User: A phenylalanine sits among alanines and lysines on a helix of this RxLR effector protein from Phytophthora parasitica. How does my 87-residue minibinder meet that surface?

Target: MARADAFNKKAELLAKHQTWIAKGMSVDDAFNAYKLQNKGRAIFGSDDVVDWAKFVKIEAGKENVGVKVLESLQKQYSDVVLARMIQSATTSSNPRVSKLATKVQTAQFTKWKNNLVGLKDVKKNLKAQVDAEAWSTVNRDLVKAYEIFRAS

Starting binder: MRRELRKAKRIAKRLYRRNRRKIREKFGDDELGELFATAIAYVYLYSLGDDGEEFKSEEEIINYLSEYIDNVIEESRDLLLRIGERL

Predicted complex (target, then binder):
């Protein structure tokens, strides 16, 4: 009973997303349909962001989820604010969120590397934020994560 | 998408073969039965990781999905056929 109900909810979500695809909805249209523009910096605290990413998966393909989610979020947040939010989300206790955040971070770090953004640039941009001290632990971990990414 | 659909179809053939009598009793032909099985497999792959479930061998996936087959037939028949038709 309970396991069949969980399966049926997943099927309902897929059917909803198939309907949105048939209507020609974009990744950004789905973002708005989930009201994610109203979440502010708490967007990775919502299960709706995971459901939206599932739409992105069917719309753009599994391999493109990180890039497409990043592109959509960059319309809502500055690059450095988004980077902090993503880094914080990579350690979420919700594995669906942390997996998504990791994919998005890889896409962002890839863009930084391709655009010749160095560790010094990242540190400078993070330090320039008015709330940099309050985010000092996340910022340090973010710089380390990018350092590891660049070395790989 | 095409990789996931191909994987879903592979799983569905085995799922349908294992549960053919139950599924065919409700649908009357193998084509609709396999479409239904394909929708079930695709819902599973689409939802992978949602409940903390790990990757499993195809045999483990088929065993897992077979546990629900009677209930899914009774509760979600039309929904899953509709999903399958759009794949």
């Amino acid at each position: 009973m309970a396991r069949a109900d969980a399966f049926n909810k997943k099927a309902e979500l897929l059917a909803k997303h198939q309907t949105w695809i048939a209507k020609g909805m974009s990744v950004d249209d789905a973002f708005n349909a989930y009201k994610l523009q109203n979440k502010g910096r708490a967007i990775f605290g919502s299960d709706d962001v995971v459901d939206w990413a599932k739409f992105v998966k069917i719309e753009a393909g599994k391999e493109n989820v990180g890039v497409k989610v990043l592109e959509s979020l960059q319309k809502q947040y500055s690059d450095v604010v988004l980077a902090r939010m993503i880094q914080s989300a990579t350690t979420s206790s919700n594995p669906r969120v942390s997996k998504l955040a990791t994919k998005v971070q890889t896409a962002q770090f890839t863009k930084w590397k391709n655009n010749l953004v160095g560790l010094k640039d990242v540190k400078k941009n993070l330090k320039a934020q008015v709330d940099a001290e309050a985010w000092s632990t996340v910022n340090r971990d973010l710089v380390k994560a990018y350092e590891i990414f660049r070395a790989s | 998408m095409r990789r996931e659909l191909r994987k879903a179809k592979r799983i569905a053939k085995r799922l349908y073969r294992r549960n053919r009598r139950k599924i065919r009793e409700k649908f009357g032909d193998d084509e609709l039965g396999e479409l239904f099985a394909t929708a079930i497999a695709y819902v599973y792959l689409y939802s992978l990781g949602d409940d903390g479930e790990e990757f499993k061998s195809e045999e483990e996936i088929i065993n897992y999905l077979s546990e629900y087959i009677d209930n899914v037939i009774e509760e979600s028949r039309d929904l899953l056929l509709r999903i399958g038709e759009r794949l």

Expert: Its second and third helices surround that residue, target F7, while a binder loop brings aspartates to nearby lysines. All structures and binding effects here are computed, with no experiment behind them. Each variant makes swaps in the binder and is compared with the reference, the best design so far.

User: What does Y68S do? The tyrosine rests against target R3.

Expert: It is predicted to be neutral, so the reference stays. Serine hardly reaches target R3, but a new salt bridge from binder D50 to target R96 may compensate.

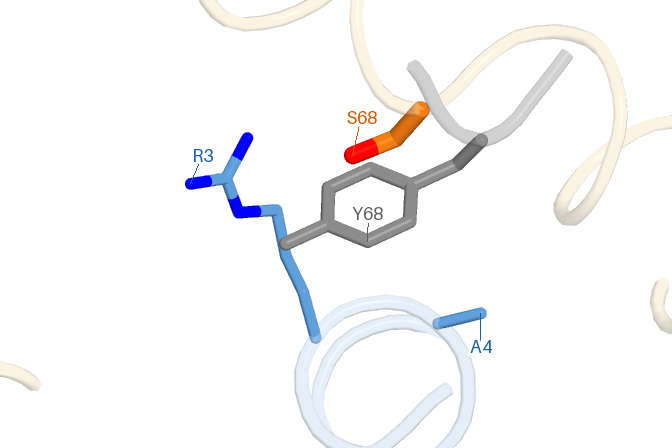
Y68S near target R3 and A4, with the old side chain gray, the new one orange and target residues blue. In every panel, a dashed line is a polar contact in that particular model; the description keeps to bonds found in a majority of the models.

User: And Y42L, where tyrosine contacts target L14?

Expert: That ranks worse. Leucine still touches L14, so the broader aromatic ring may simply cover this hydrophobic spot better.

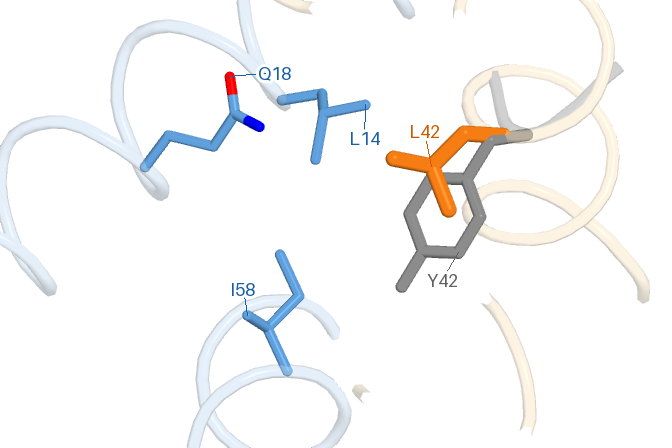
Y42L beside target L14, Q18 and I58.

User: What about M1F+N71K? Binder M1 touches target K57 and I58, and N71 touches target A4.

Expert: The pair ranks about level and is not kept. Phenylalanine retains only I58, while lysine meets A4 as asparagine does.

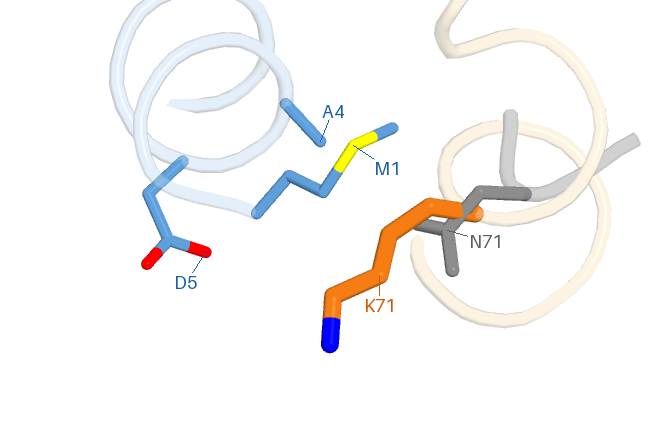
N71K near target M1, A4 and D5.

User: Binder L65 only grazes target F7. How does L65M fare?

Expert: By the model, it is about as likely to bind, leaving the reference unchanged. Methionine finds no lasting target contact, so little is gained or lost.

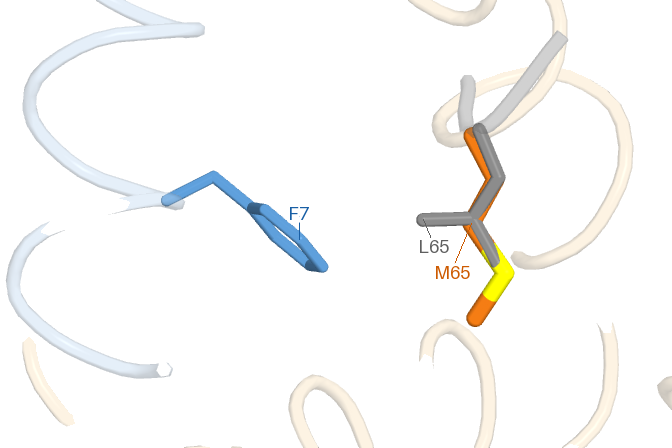
L65M with target F7.

User: And A39M, at an alanine with no consistent target contact?

Expert: It underperforms badly in silico, and the binder cannot be placed reliably. Contacts do not explain this; perhaps the longer side chain crowds the binder's own helices.

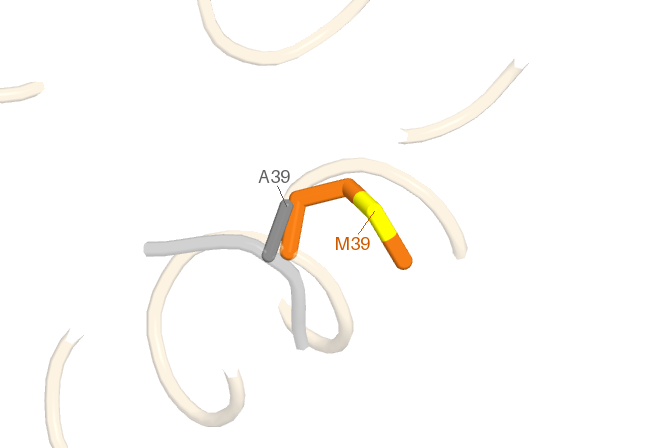
A39M, with no target residue close enough to draw.

User: Binder Y46 lies against target L13, L14, K54 and I58 and hydrogen-bonds to H17. What happens with Y46W?

Expert: It ranks better and becomes the reference. Tryptophan gives up the H17 bond but keeps the packing, extends it to target K10 and K57, and hydrogen-bonds to the K54 backbone. Its own backbone bonds to K57. The larger ring probably fills more of the space between hydrophobic residues and lysine stems.

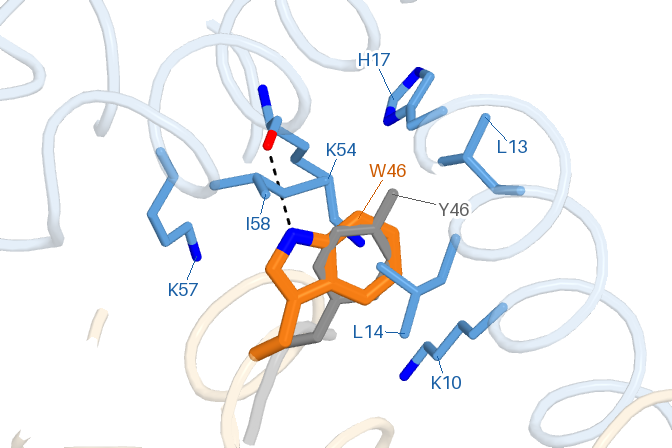
Y46W among target L13, L14, H17, K54, K57 and I58.

User: Next door, binder S47 touches target K10. What about S47Y?

Expert: The swap is predicted to be neutral and is left behind. Tyrosine reaches target L13, L14, H17, K54 and I58, but binder W46 loses L13, L14 and its K54 backbone bond. The rings seem to compete for one pocket.

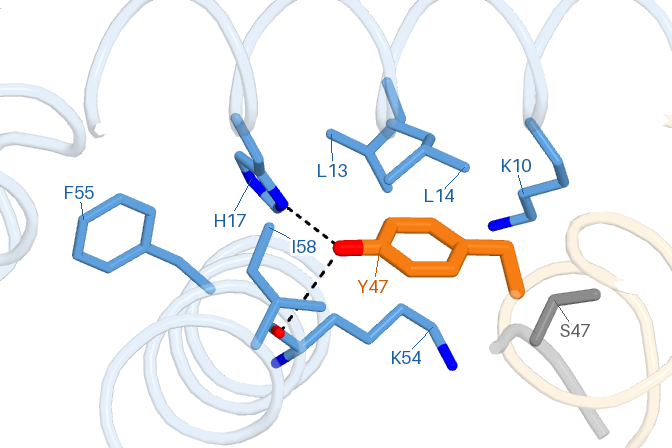
S47Y among target K10, L13, L14, H17 and K54.

User: How about E75K? In the reference, the glutamate just brushes target N8.

Expert: This variant is more likely to bind, by the model, and is the new reference. Lysine lies along target A4, D5 and N8 and forms a salt bridge with D5. Replacing a negative charge near that aspartate plausibly outweighs the contacts binder N71 loses.

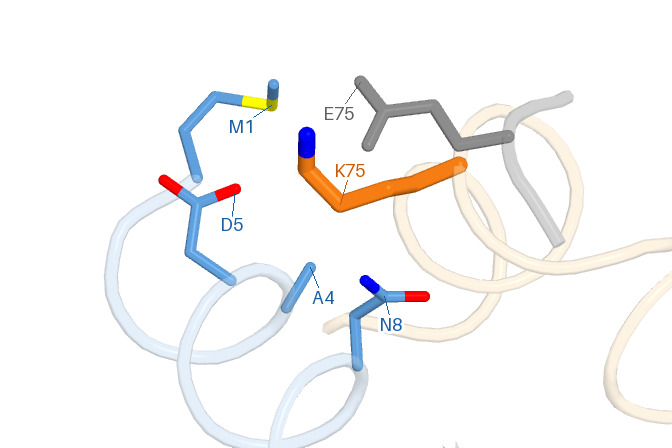
E75K beside target A4, D5 and N8.

User: Binder I83 nestles against target A11, L14, A15 and Q18, with a backbone hydrogen bond to Q18. What does I83L do?

Expert: It ranks far worse. Leucine keeps only L14, and binder R86 stops packing against Q18. Since both side chains are similarly hydrophobic, isoleucine's branching near the backbone probably fits this alanine-lined patch better.

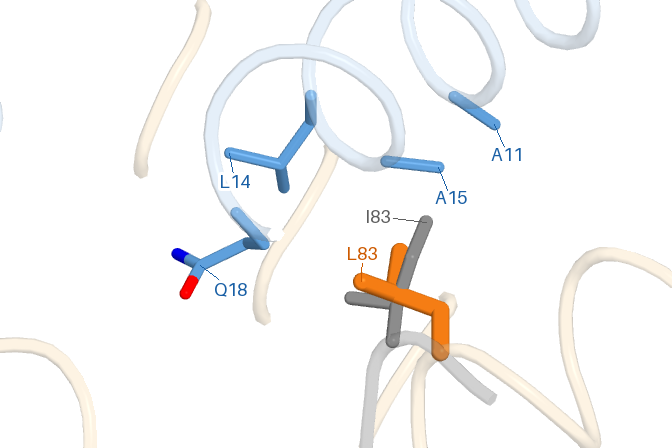
I83L with target A11, L14, A15 and Q18.

User: And Y44A, where tyrosine makes marginal contact with target F7?

Expert: It is predicted to be deleterious, despite new salt bridges from the binder's loop. Alanine is equally marginal at F7, so direct contact offers no explanation. The tyrosine may support the binder's fold.

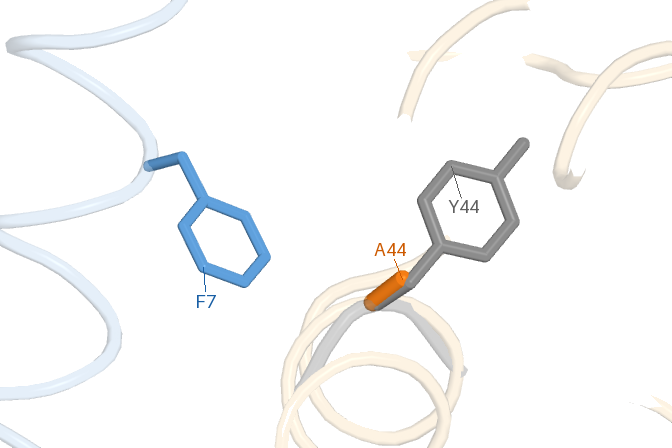
Y44A near target F7.

User: Binder D50 forms a salt bridge with target K54. What about D50S?

Expert: It underperforms in silico. Serine touches K54 without pairing charges, and binder G49 loses its backbone bond to target K99. This basic patch appears to favor an acidic partner.

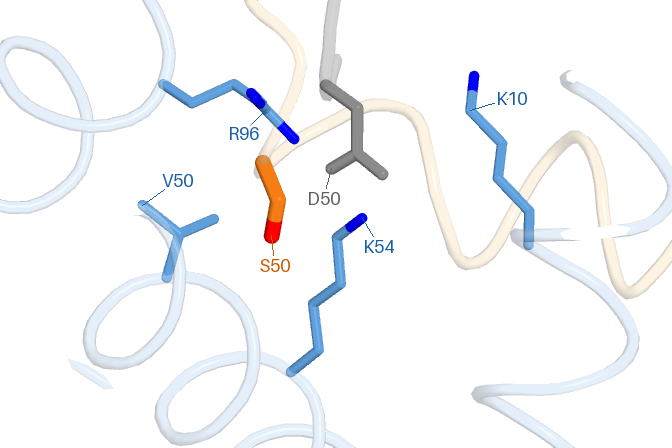
D50S near target K10, K54 and R96.

User: How does V43R+R86K fare? V43 contacts target F7, K10 and A11, while R86 touches target Q18 and hydrogen-bonds to T19.

Expert: The model makes it much less likely to bind and finds no dependable placement. A long, charged arginine in valine's snug site is a plausible cause, but the swaps are not tested separately.

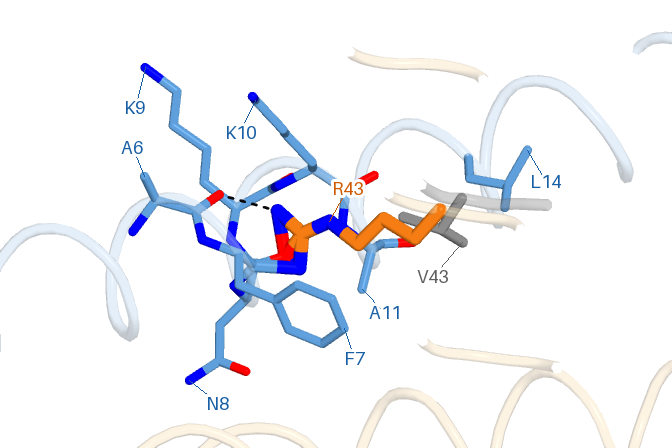
V43R among target F7, K10, A11 and L14.

User: And Y68R+L80R? Y68 now touches target R3, A4 and F7, and L80 also meets F7.

Expert: The pair is predicted to be strongly deleterious, leaving the complex's arrangement uncertain. Positive charges probably suit the nonpolar surroundings of F7 poorly, though neither swap can be blamed alone.

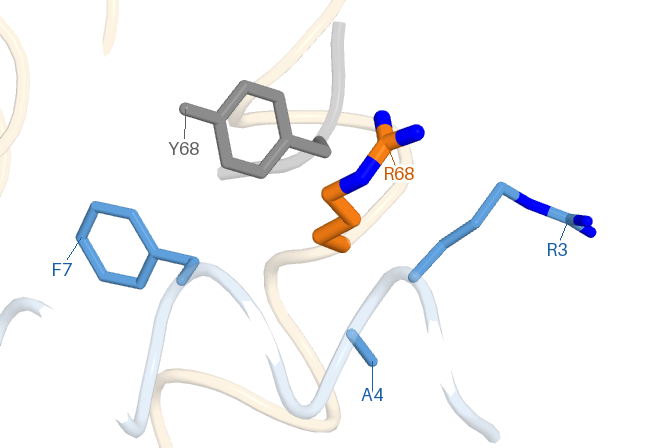
Y68R beside target R3, A4 and F7.

User: What about L65Y+N71E? L65 skims target F7, and N71 skims target M1 and A4.

Expert: It outperforms the reference in silico and replaces it. Tyrosine packs against F7, while glutamate stays peripheral. Elsewhere, binder D50 moves its salt bridge from target K54 to K57, and binder S47 hydrogen-bonds to K54. Better coverage of F7 may explain the gain, but the credit belongs to the pair.

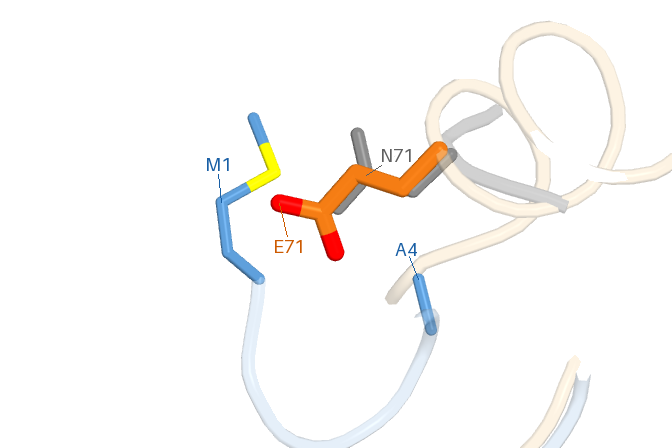
N71E near target M1 and A4.

User: What happens with G49N+D51K? G49 lightly touches target K99 and K103, and D51 forms salt bridges with target K54 and R96.

Expert: This ranks far worse, with no trustworthy bound structure. Lysine may be repelled by the basic patch, and losing glycine may strain the loop; their effects cannot be separated.

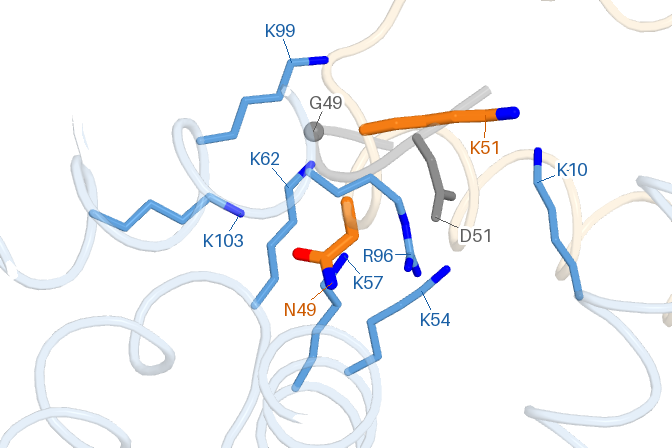
G49N+D51K laid onto the earlier design's pose, near target K54, R96, K99 and K103.

User: Binder R3 now scarcely reaches target E63. How about R3Y?

Expert: Its rank is essentially unchanged, and the reference stands. Tyrosine makes no stable target contact, suggesting this position contributes little.

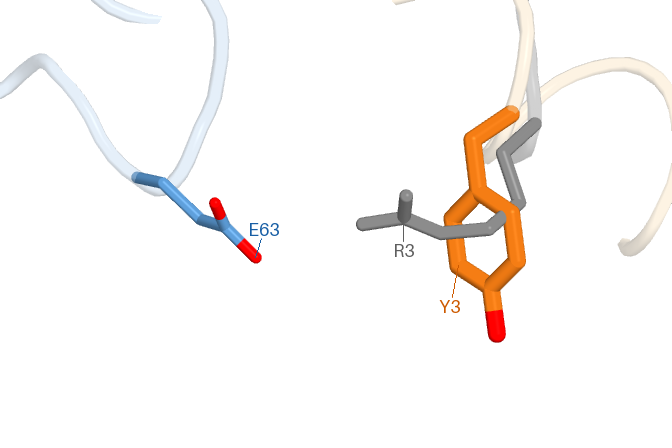
R3Y near target E63.

User: Which design comes out best, and what does this target want?

Expert: The best carries Y46W+L65Y+N71E+E75K. It ranks far better than the start and has a confidently predicted interface.

Final binder: MRRELRKAKRIAKRLYRRNRRKIREKFGDDELGELFATAIAYVYLWSLGDDGEEFKSEEEIINYYSEYIDEVIEKSRDLLLRIGERL

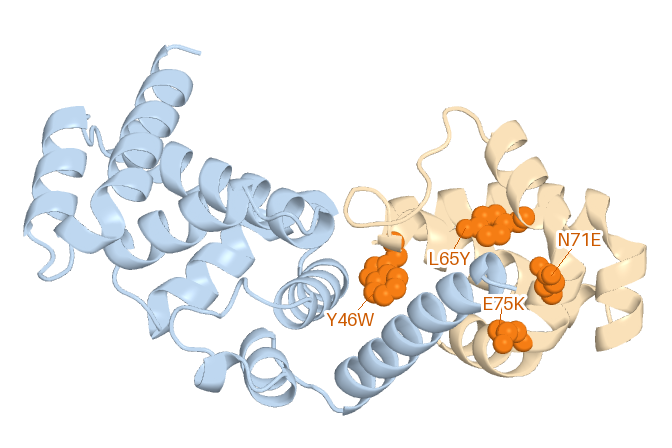
The final complex, with the target pale blue, the binder pale orange and side chains that differ from the start as orange spheres.

The predictions favor a nonpolar collar around target F7, formed by binder I40, V43, Y65, V72 and L80. They favor tryptophan at binder position 46 between target L13, L14, K54 and I58, tyrosine at 42, and specifically isoleucine over leucine at 83. Charges do best when complementary, with binder K75 facing target D5, and acidic D50 and D51 facing target K54, K57, R96 and K103.

They argue against enlarging binder A39 to methionine, trimming Y44 to alanine or removing the charge at 50. With less certainty, because those swaps come in pairs, they also disfavor arginines around target F7 and lysine in the binder's acidic loop.